# Fitting a minibinder to an archaeal nucleotidyl transferase domain

The surface this binder covers is a patchwork of helix, loop and short strand, rich in lysine and arginine, with acidic side chains among them. It belongs to an archaeal polymerase nucleotidyl transferase domain-containing protein, and the binder is a helical miniprotein of 91 residues.

Target sequence: MMEAFISNGTNLLHMELNISSEILNVLFGEEIHARALAKRLDMNHMTASRNLKELVSENVLEFRKEGRNKVYFLKRNMEARNYALISELYKLNKILKKYPELRKTIKDIQQNKEIGLAVLFGSYARGAANKNSDIDVFIETKDRNLKKELELLNSRLSVKLGEYDRSSPLIKEIEKNHVIIKGAELFYEKIGFLQ

Starting binder: DFDETFFSLVQVILFNGDDDDEEARDILRQRFRPYLPAGLFETLYRHVRQAARGARQRLLRIGSSAERRRARRAFYDAERRYALQLIQANQ

The two are predicted to dock like this:
């Protein structure tokens, strides 16, 4: 009974979670109608519409009508935040699979108790890394020695330290395209997600 | 793409040191299927890992950033030549 329930639930969650996470990743920071979303994610239009409708029923999305189109956007409530947090973990799992060379560094950062917020950005976060790419990581800290400590662990690691200043060009870039290594809930506090 | 896949293999081995990350190894094994059968992949993986033990020790002793980059490149190029020879011999 318990094993069958867990197996069944896991299969259903994987199918819906992947699609919902991809949609949440697109809607982070923008609004979109179903046709544009389908094109962006290279999926069937009816599939995009069905999943958008399901997310509205889950109290995650809203829409407004602009002419004949429904323009969907992410609500700023607890349900939407929880789905967004799941989508951030989904992105991290995709990065771990795509770039197995990052696995050790990400594990070391997650296990470092002095680190509360760490975010991958740049070409690795975009999925566009090559052999000439640095591993760009932002860490919110006042400990200036942490950069040298981490870069000794991995010579390709390029650590940016500082405060989470939303007005800076660095944080604006990170908010547009990121993979959260550690501190997803803190990240969502910093951006003022809940309204 | 072979070059991106091989680069990932070398980076996994260099950064993990003596630790074995079986999940990373499984990902790499699967990505190498177009180039090598599983048995030859294991041969390649062991070869690079053995060579990396010496290379990692040398890299840790180098103080200059420029010298370390050159040493990493030389190691990479040597292991890349070995991988290509293994692939060619299998064809």
């Amino acid at each position: 009974m318990m094993e069958a329930f867990i197996s069944n639930g896991t299969n259903l969650l994987h199918m819906e979670l992947n699609i919902s996470s991809e949609i949440l990743n697109v809607l982070f920071g923008e609004e979109i109608h179903a046709r544009a979303l389908a094109k962006r994610l290279d999926m069937n239009h009816m599939t995009a519409s069905r999943n958008l409708k399901e997310l509205v029923s889950e109290n995650v999305l809203e829409f407004r009508k602009e002419g004949r189109n429904k323009v969907y956007f992410l609500k700023r409530n607890m349900e939407a935040r929880n789905y967004a947090l799941i989508s951030e973990l989904y992105k991290l799992n995709k990065i771990l699979k795509k770039y197995p060379e990052l696995r050790k560094t990400i594990k070391d950062i997650q296990q470092n108790k002095e680190i509360g917020l760490a975010v991958l950005f740049g070409s690795y976060a975009r999925g566009a890394a090559n052999k000439n790419s640095d591993i760009d990581v932002f860490i919110e800290t006042k400990d200036r020695n942490l950069k040298k400590e981490l870069e000794l662990l991995n010579s390709r690691l390029s650590v940016k330290l500082g405060e989470y200043d939303r007005s800076s060009p660095l944080i604006k870039e990170i908010e547009k395209n990121h993979v959260i290594i550690k501190g997803a809930e803190l990240f969502y506090e910093k951006i003022g997600f809940l309204q | 793409d072979f070059d991106e896949t091989f680069f990932s293999l070398v980076q996994v081995i260099l950064f993990n040191g003596d630790d074995d990350d079986e999940e990373a190894r499984d990902i790499l094994r699967q990505r190498f299927r177009p180039y090598l059968p599983a048995g030859l992949f294991e041969t390649l993986y062991r070869h690079v890992r053995q060579a990396a033990r010496g290379a990692r020790q040398r890299l840790l002793r180098i103080g200059s950033s420029a010298e370390r980059r050159r040493a990493r490149r030389a190691f990479y190029d040597a292991e890349r030549r070995y991988a290509l020879q293994l692939i060619q011999a299998n064809q």

At the start, the binder's first helix lies against target P100, E101, K131, N154 and R156. A loop and the second helix reach R103 and the stretch from K97 to P100, while the fourth helix touches S155.

All structures and outcomes here are computed rather than measured, with changes in binding reflecting how a structure prediction model scores each variant's interface. Each candidate is built on the best design so far, the baseline, and compared with it. Replacements always refer to binder residues.

## Candidate 1: Q11N

Q11N is far less likely to bind, by the model. In the first helix, Q11 rests against target E101. Asparagine keeps the amide but is one carbon shorter, and the model can no longer place the binder reliably. Lost reach may matter, but there is no trustworthy structure to check.

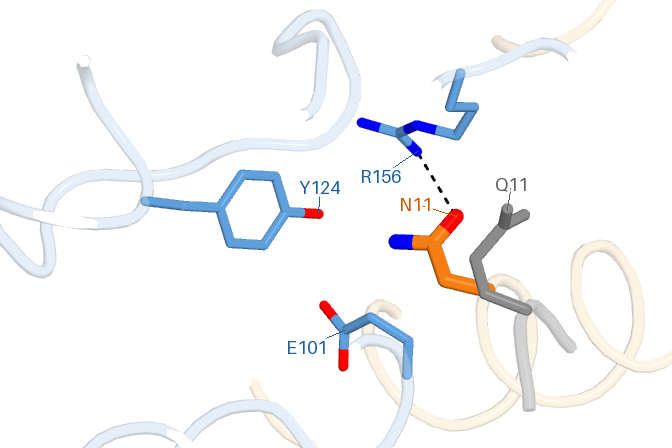
Q11N near target E101, Y124 and R156, with the old side chain gray, the new one orange and target residues blue. Here and below, any dashes link polar atoms that lie close in one sampled model; the discussion ignores those that don't recur across predictions.

## Candidate 2: D21Q

By the score, D21Q is far inferior. D21 sits in the loop after the first helix and forms a salt bridge with target R103. Neutral glutamine cannot supply that charge pairing, a plausible reason why the binder's position becomes uncertain.

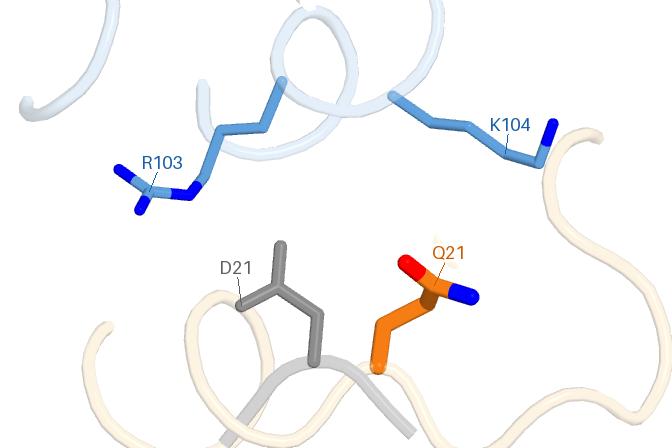
D21Q beside target R103 and K104.

## Candidate 3: E4D and R72K

Together, E4D and R72K are computed to be unfavorable. Neither acid at position 4 touches the target consistently, and in the fourth helix K72 keeps the hydrogen bond that R72 makes to target S155. The contacts leave the decline unexplained.

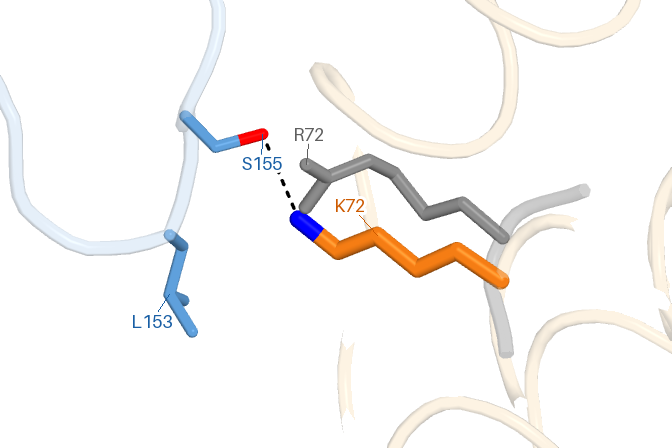
R72K beside target L153 and S155.

## Candidate 4: F7L and F15H

With F7L and F15H, the design is much less likely to bind, by the model, and no dependable arrangement emerges. In the baseline, F7 lies against target K131 and R156, and F15 against N154 and R156. Phenyl rings suit the long, flat surfaces of such side chains. Smaller leucine and more polar histidine may cover them poorly, though either replacement could be responsible.

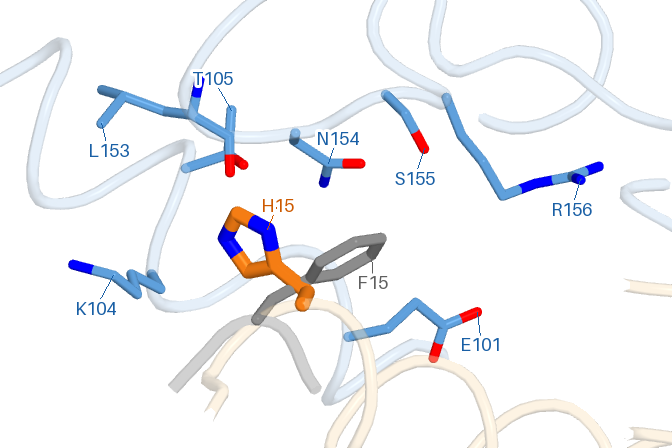
F15H among target residues including E101, N154 and R156.

## Candidate 5: Q11D

Q11D is computed to be favorable. Aspartate still touches target E101, despite their like charges, and adds a salt bridge to R156. Binder R72 also settles against R156. Since the similarly sized asparagine fares so badly, the negative charge probably drives the gain. Q11D enters the baseline.

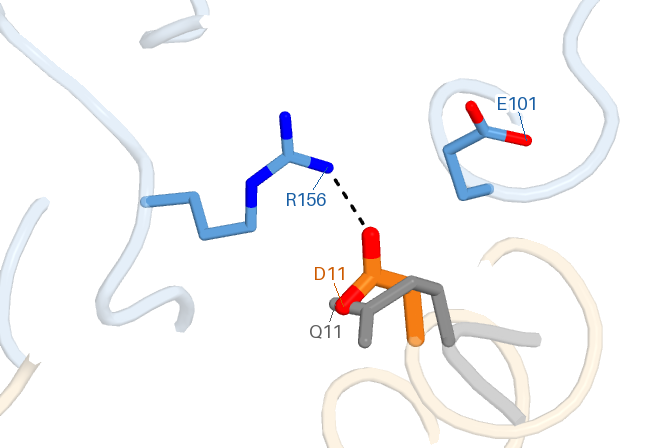
Q11D with target E101 and R156.

## Candidate 6: F7D

The score rates F7D inferior. An acid might seem a natural partner for target K131 and R156, but D7 forms no salt bridge and touches only K131. Binder E4, which meets N130 and the K131 backbone in this baseline, loses both contacts. Position 7 appears to need a broad packing surface more than a charge.

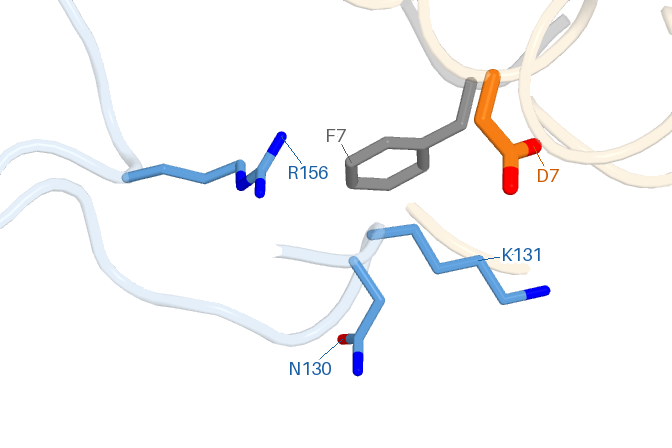
F7D near target N130, K131 and R156.

## Candidate 7: F15Y

F15Y is about as likely to bind as the baseline, by the model. F15 contacts target E101, N154 and R156. Tyrosine keeps N154, trades the other two for L153, and hydrogen bonds to S155. The exchange seems to balance out, and F15 stays.

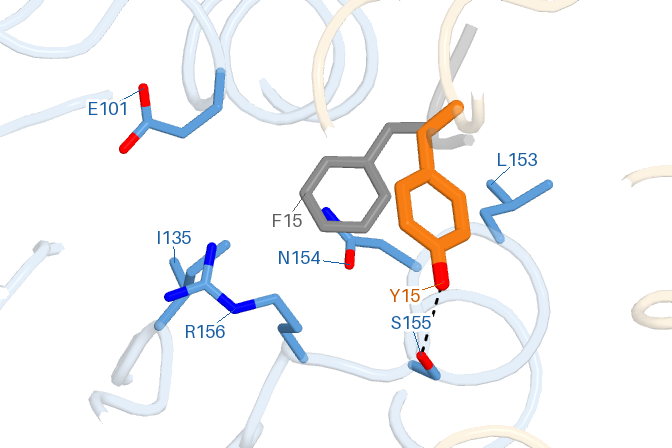
F15Y near target E101, L153, N154, S155 and R156.

## Candidate 8: N16V and R72S

Pairing N16V with R72S is computed to be strongly unfavorable. Position 16, in the first helix, only grazes target K104 with either residue. R72 lies against R156 despite their shared charge, whereas the short serine loses that contact and just brushes S155. This points toward R72S, although valine's effect is not separated out.

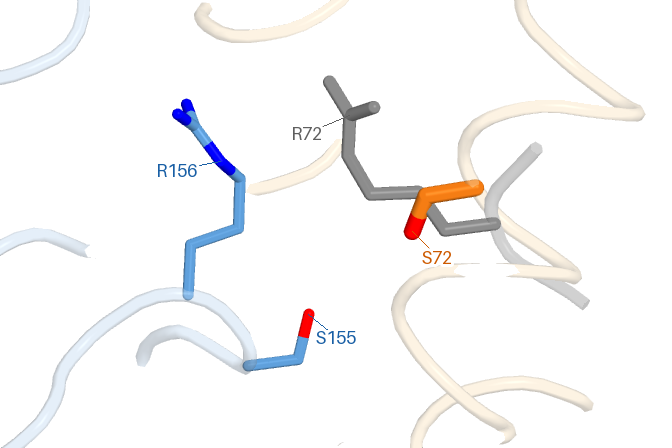
R72S beside target S155 and R156.

## Candidate 9: S65R and R70A

The combination of S65R and R70A is superior by the score. Both sit in the fourth helix, where neither original residue has a lasting target contact. A70 has none either, but the long, positive R65 forms a salt bridge with target E151 and a hydrogen bond to the L157 backbone.

Its binder neighbors engage too: R68 meets L152, while R69 pairs with D134 and bonds to the S155 backbone. D11 also no longer crowds the charge of E101. The wider interface plausibly explains the gain, but the credit belongs to the pair, and both are carried forward.

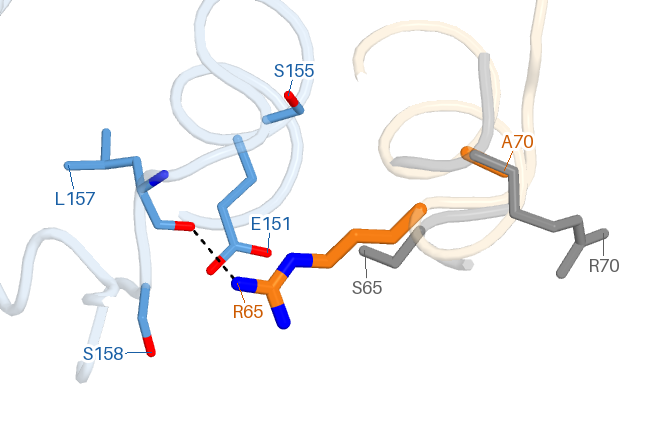
S65R and R70A, with the old binder laid onto the new pose and target E151, S155, L157 and S158 drawn.

## Candidate 10: I27F and Q50H

By the model, I27F with Q50H is far less likely to bind. In the second helix, I27 nestles against target K97 and P100. Phenylalanine keeps only K97, and binder R68 loses L152. Position 50, in the third helix, stays off the interface. The ring may be too bulky beside P100, though an indirect effect of Q50H remains possible.

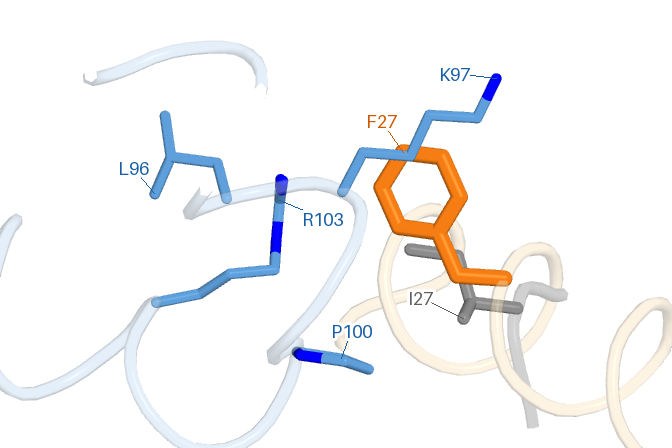
I27F near target L96, K97, P100 and R103.

## Candidate 11: S8Q

S8Q makes the design more likely to bind, by the model. Serine, in the first helix, offers a hydrogen bond to target E101. Glutamine keeps that bond, lies along E101 and bonds to the K98 backbone as well. Its extra length apparently lets it serve both partners, and Q8 joins the baseline.

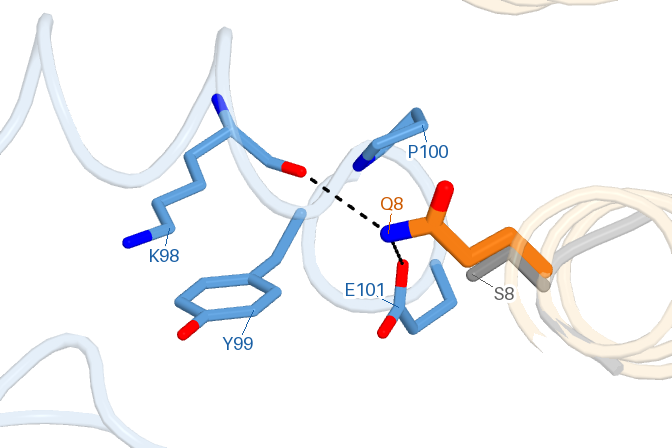
S8Q beside target K98, Y99, P100 and E101.

## Candidate 12: Q8S and F15Y

Q8S plus F15Y is inferior by the score. Serine retains only the hydrogen bond to target E101, and Y15 touches only N154. Elsewhere, E4 loses a salt bridge to target K131, R68 leaves L152 and R72 leaves R156. F15Y made little difference on an earlier baseline, so losing glutamine is the likelier cause.

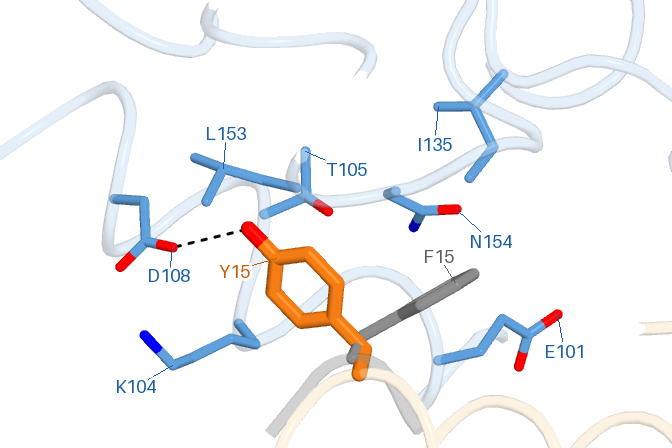
F15Y among target residues including E101, L153 and N154.

## Candidate 13: E4D

E4D alone is computed to be roughly neutral. E4 touches target N130 and holds K131 through a salt bridge and a backbone hydrogen bond. The shorter aspartate only skims both residues, while binder L60 picks up L152. Either that compensates or the E4 contacts contribute little. The baseline keeps E4.

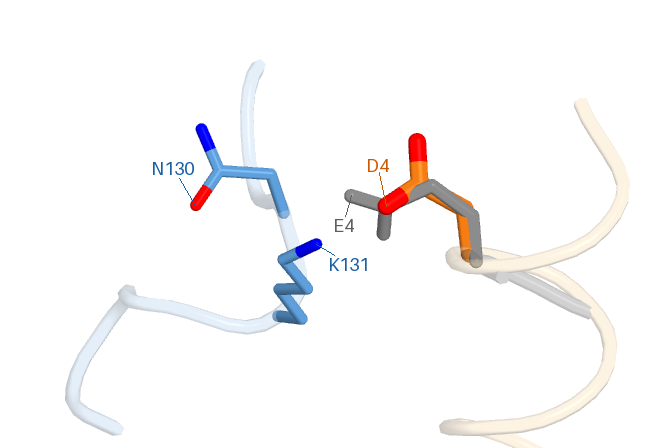
E4D beside target N130 and K131.

## Candidate 14: T43R

The score is essentially unchanged by T43R. Neither residue at this third-helix position makes a persistent target contact, so the added charge has no evident partner there. T43 stays.

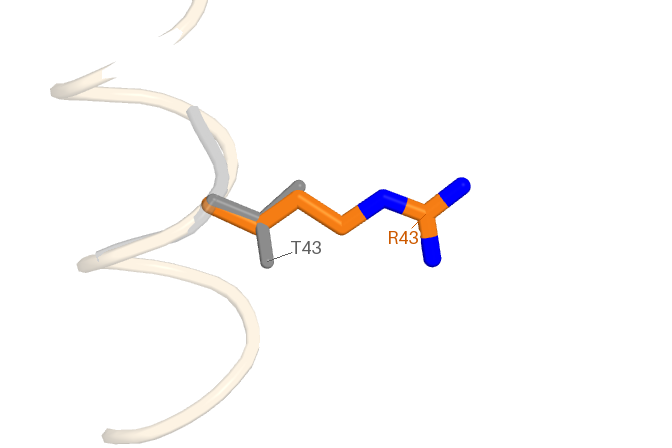
T43R, with no target residue close enough to draw.

## Candidate 15: E4D and Q8S

Combining E4D with Q8S is computed to be unfavorable. D4 again skims target N130 and K131, while S8 gives up the K98 bond and the snug fit along E101. Binder D11 also ends up near the negative E101. Because E4D alone is neutral on this baseline, Q8S probably accounts for the drop.

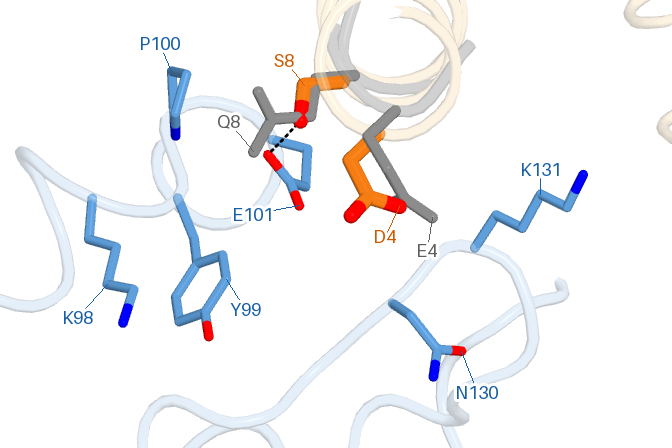
E4D and Q8S near target K98, E101, N130 and K131.

## Candidate 16: E4D and F15Y

E4D with F15Y is on a par with the baseline by the score. D4 loosens its hold on target N130 and K131, and Y15 exchanges E101 and R156 for L153 and a hydrogen bond to S155. With Q8 in place, both replacements are tolerated, but neither is adopted.

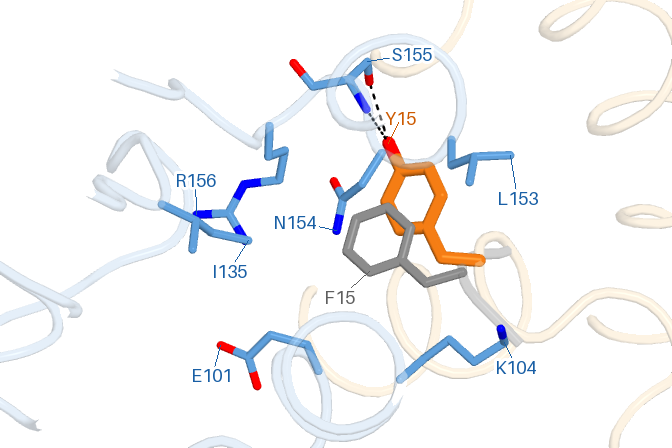
F15Y near target E101, L153, N154, S155 and R156.

## What this target wants

The best design is candidate 11, carrying S8Q, Q11D, S65R and R70A. It is far more likely to bind than the start, by the model, and its interface is predicted with confidence.

Final binder: DFDETFFQLVDVILFNGDDDDEEARDILRQRFRPYLPAGLFETLYRHVRQAARGARQRLLRIGSRAERRAARRAFYDAERRYALQLIQANQ

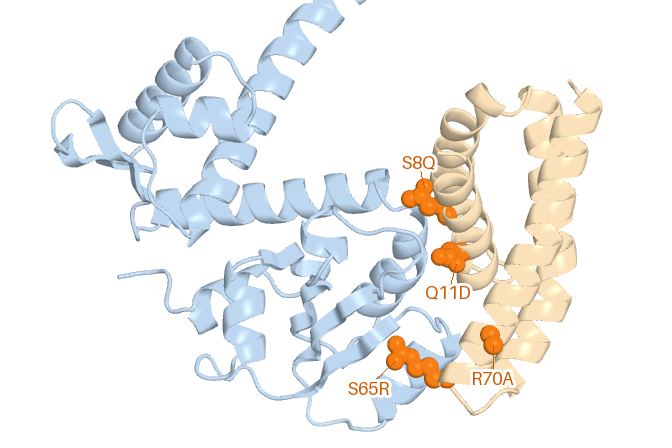
The final complex, with the target pale blue, the binder pale orange and side chains that differ from the start as orange spheres.

On the binder's first helix, the predictions favor glutamine at 8 to span target K98 and E101, aspartate at 11 to pair with R156, and aromatic rings at 7 and 15. Tyrosine is tolerated at 15, as is aspartate at 4.

Binder V12, I27 and L28 form a nonpolar cradle for target P100, the acids D21 and E23 pair with R103, and R31 bonds to the K97 and K98 backbone. Of these, only position 21 is probed alone, and it appears to need its charge.

On the fourth helix, the favored design uses long arginines: R65 reaches the target's L157 backbone, R68 meets L152, R69 holds D134 and S155, and R72 contacts S155 and R156. The earlier bridge from R65 to E151 is absent from the final structure.

The predictions argue against aspartate at 7, serine at 8, asparagine at 11 and glutamine at 21. Leucine at 7, histidine at 15, phenylalanine at 27 and lysine or serine at 72 are also suspect, though each is seen only alongside another replacement.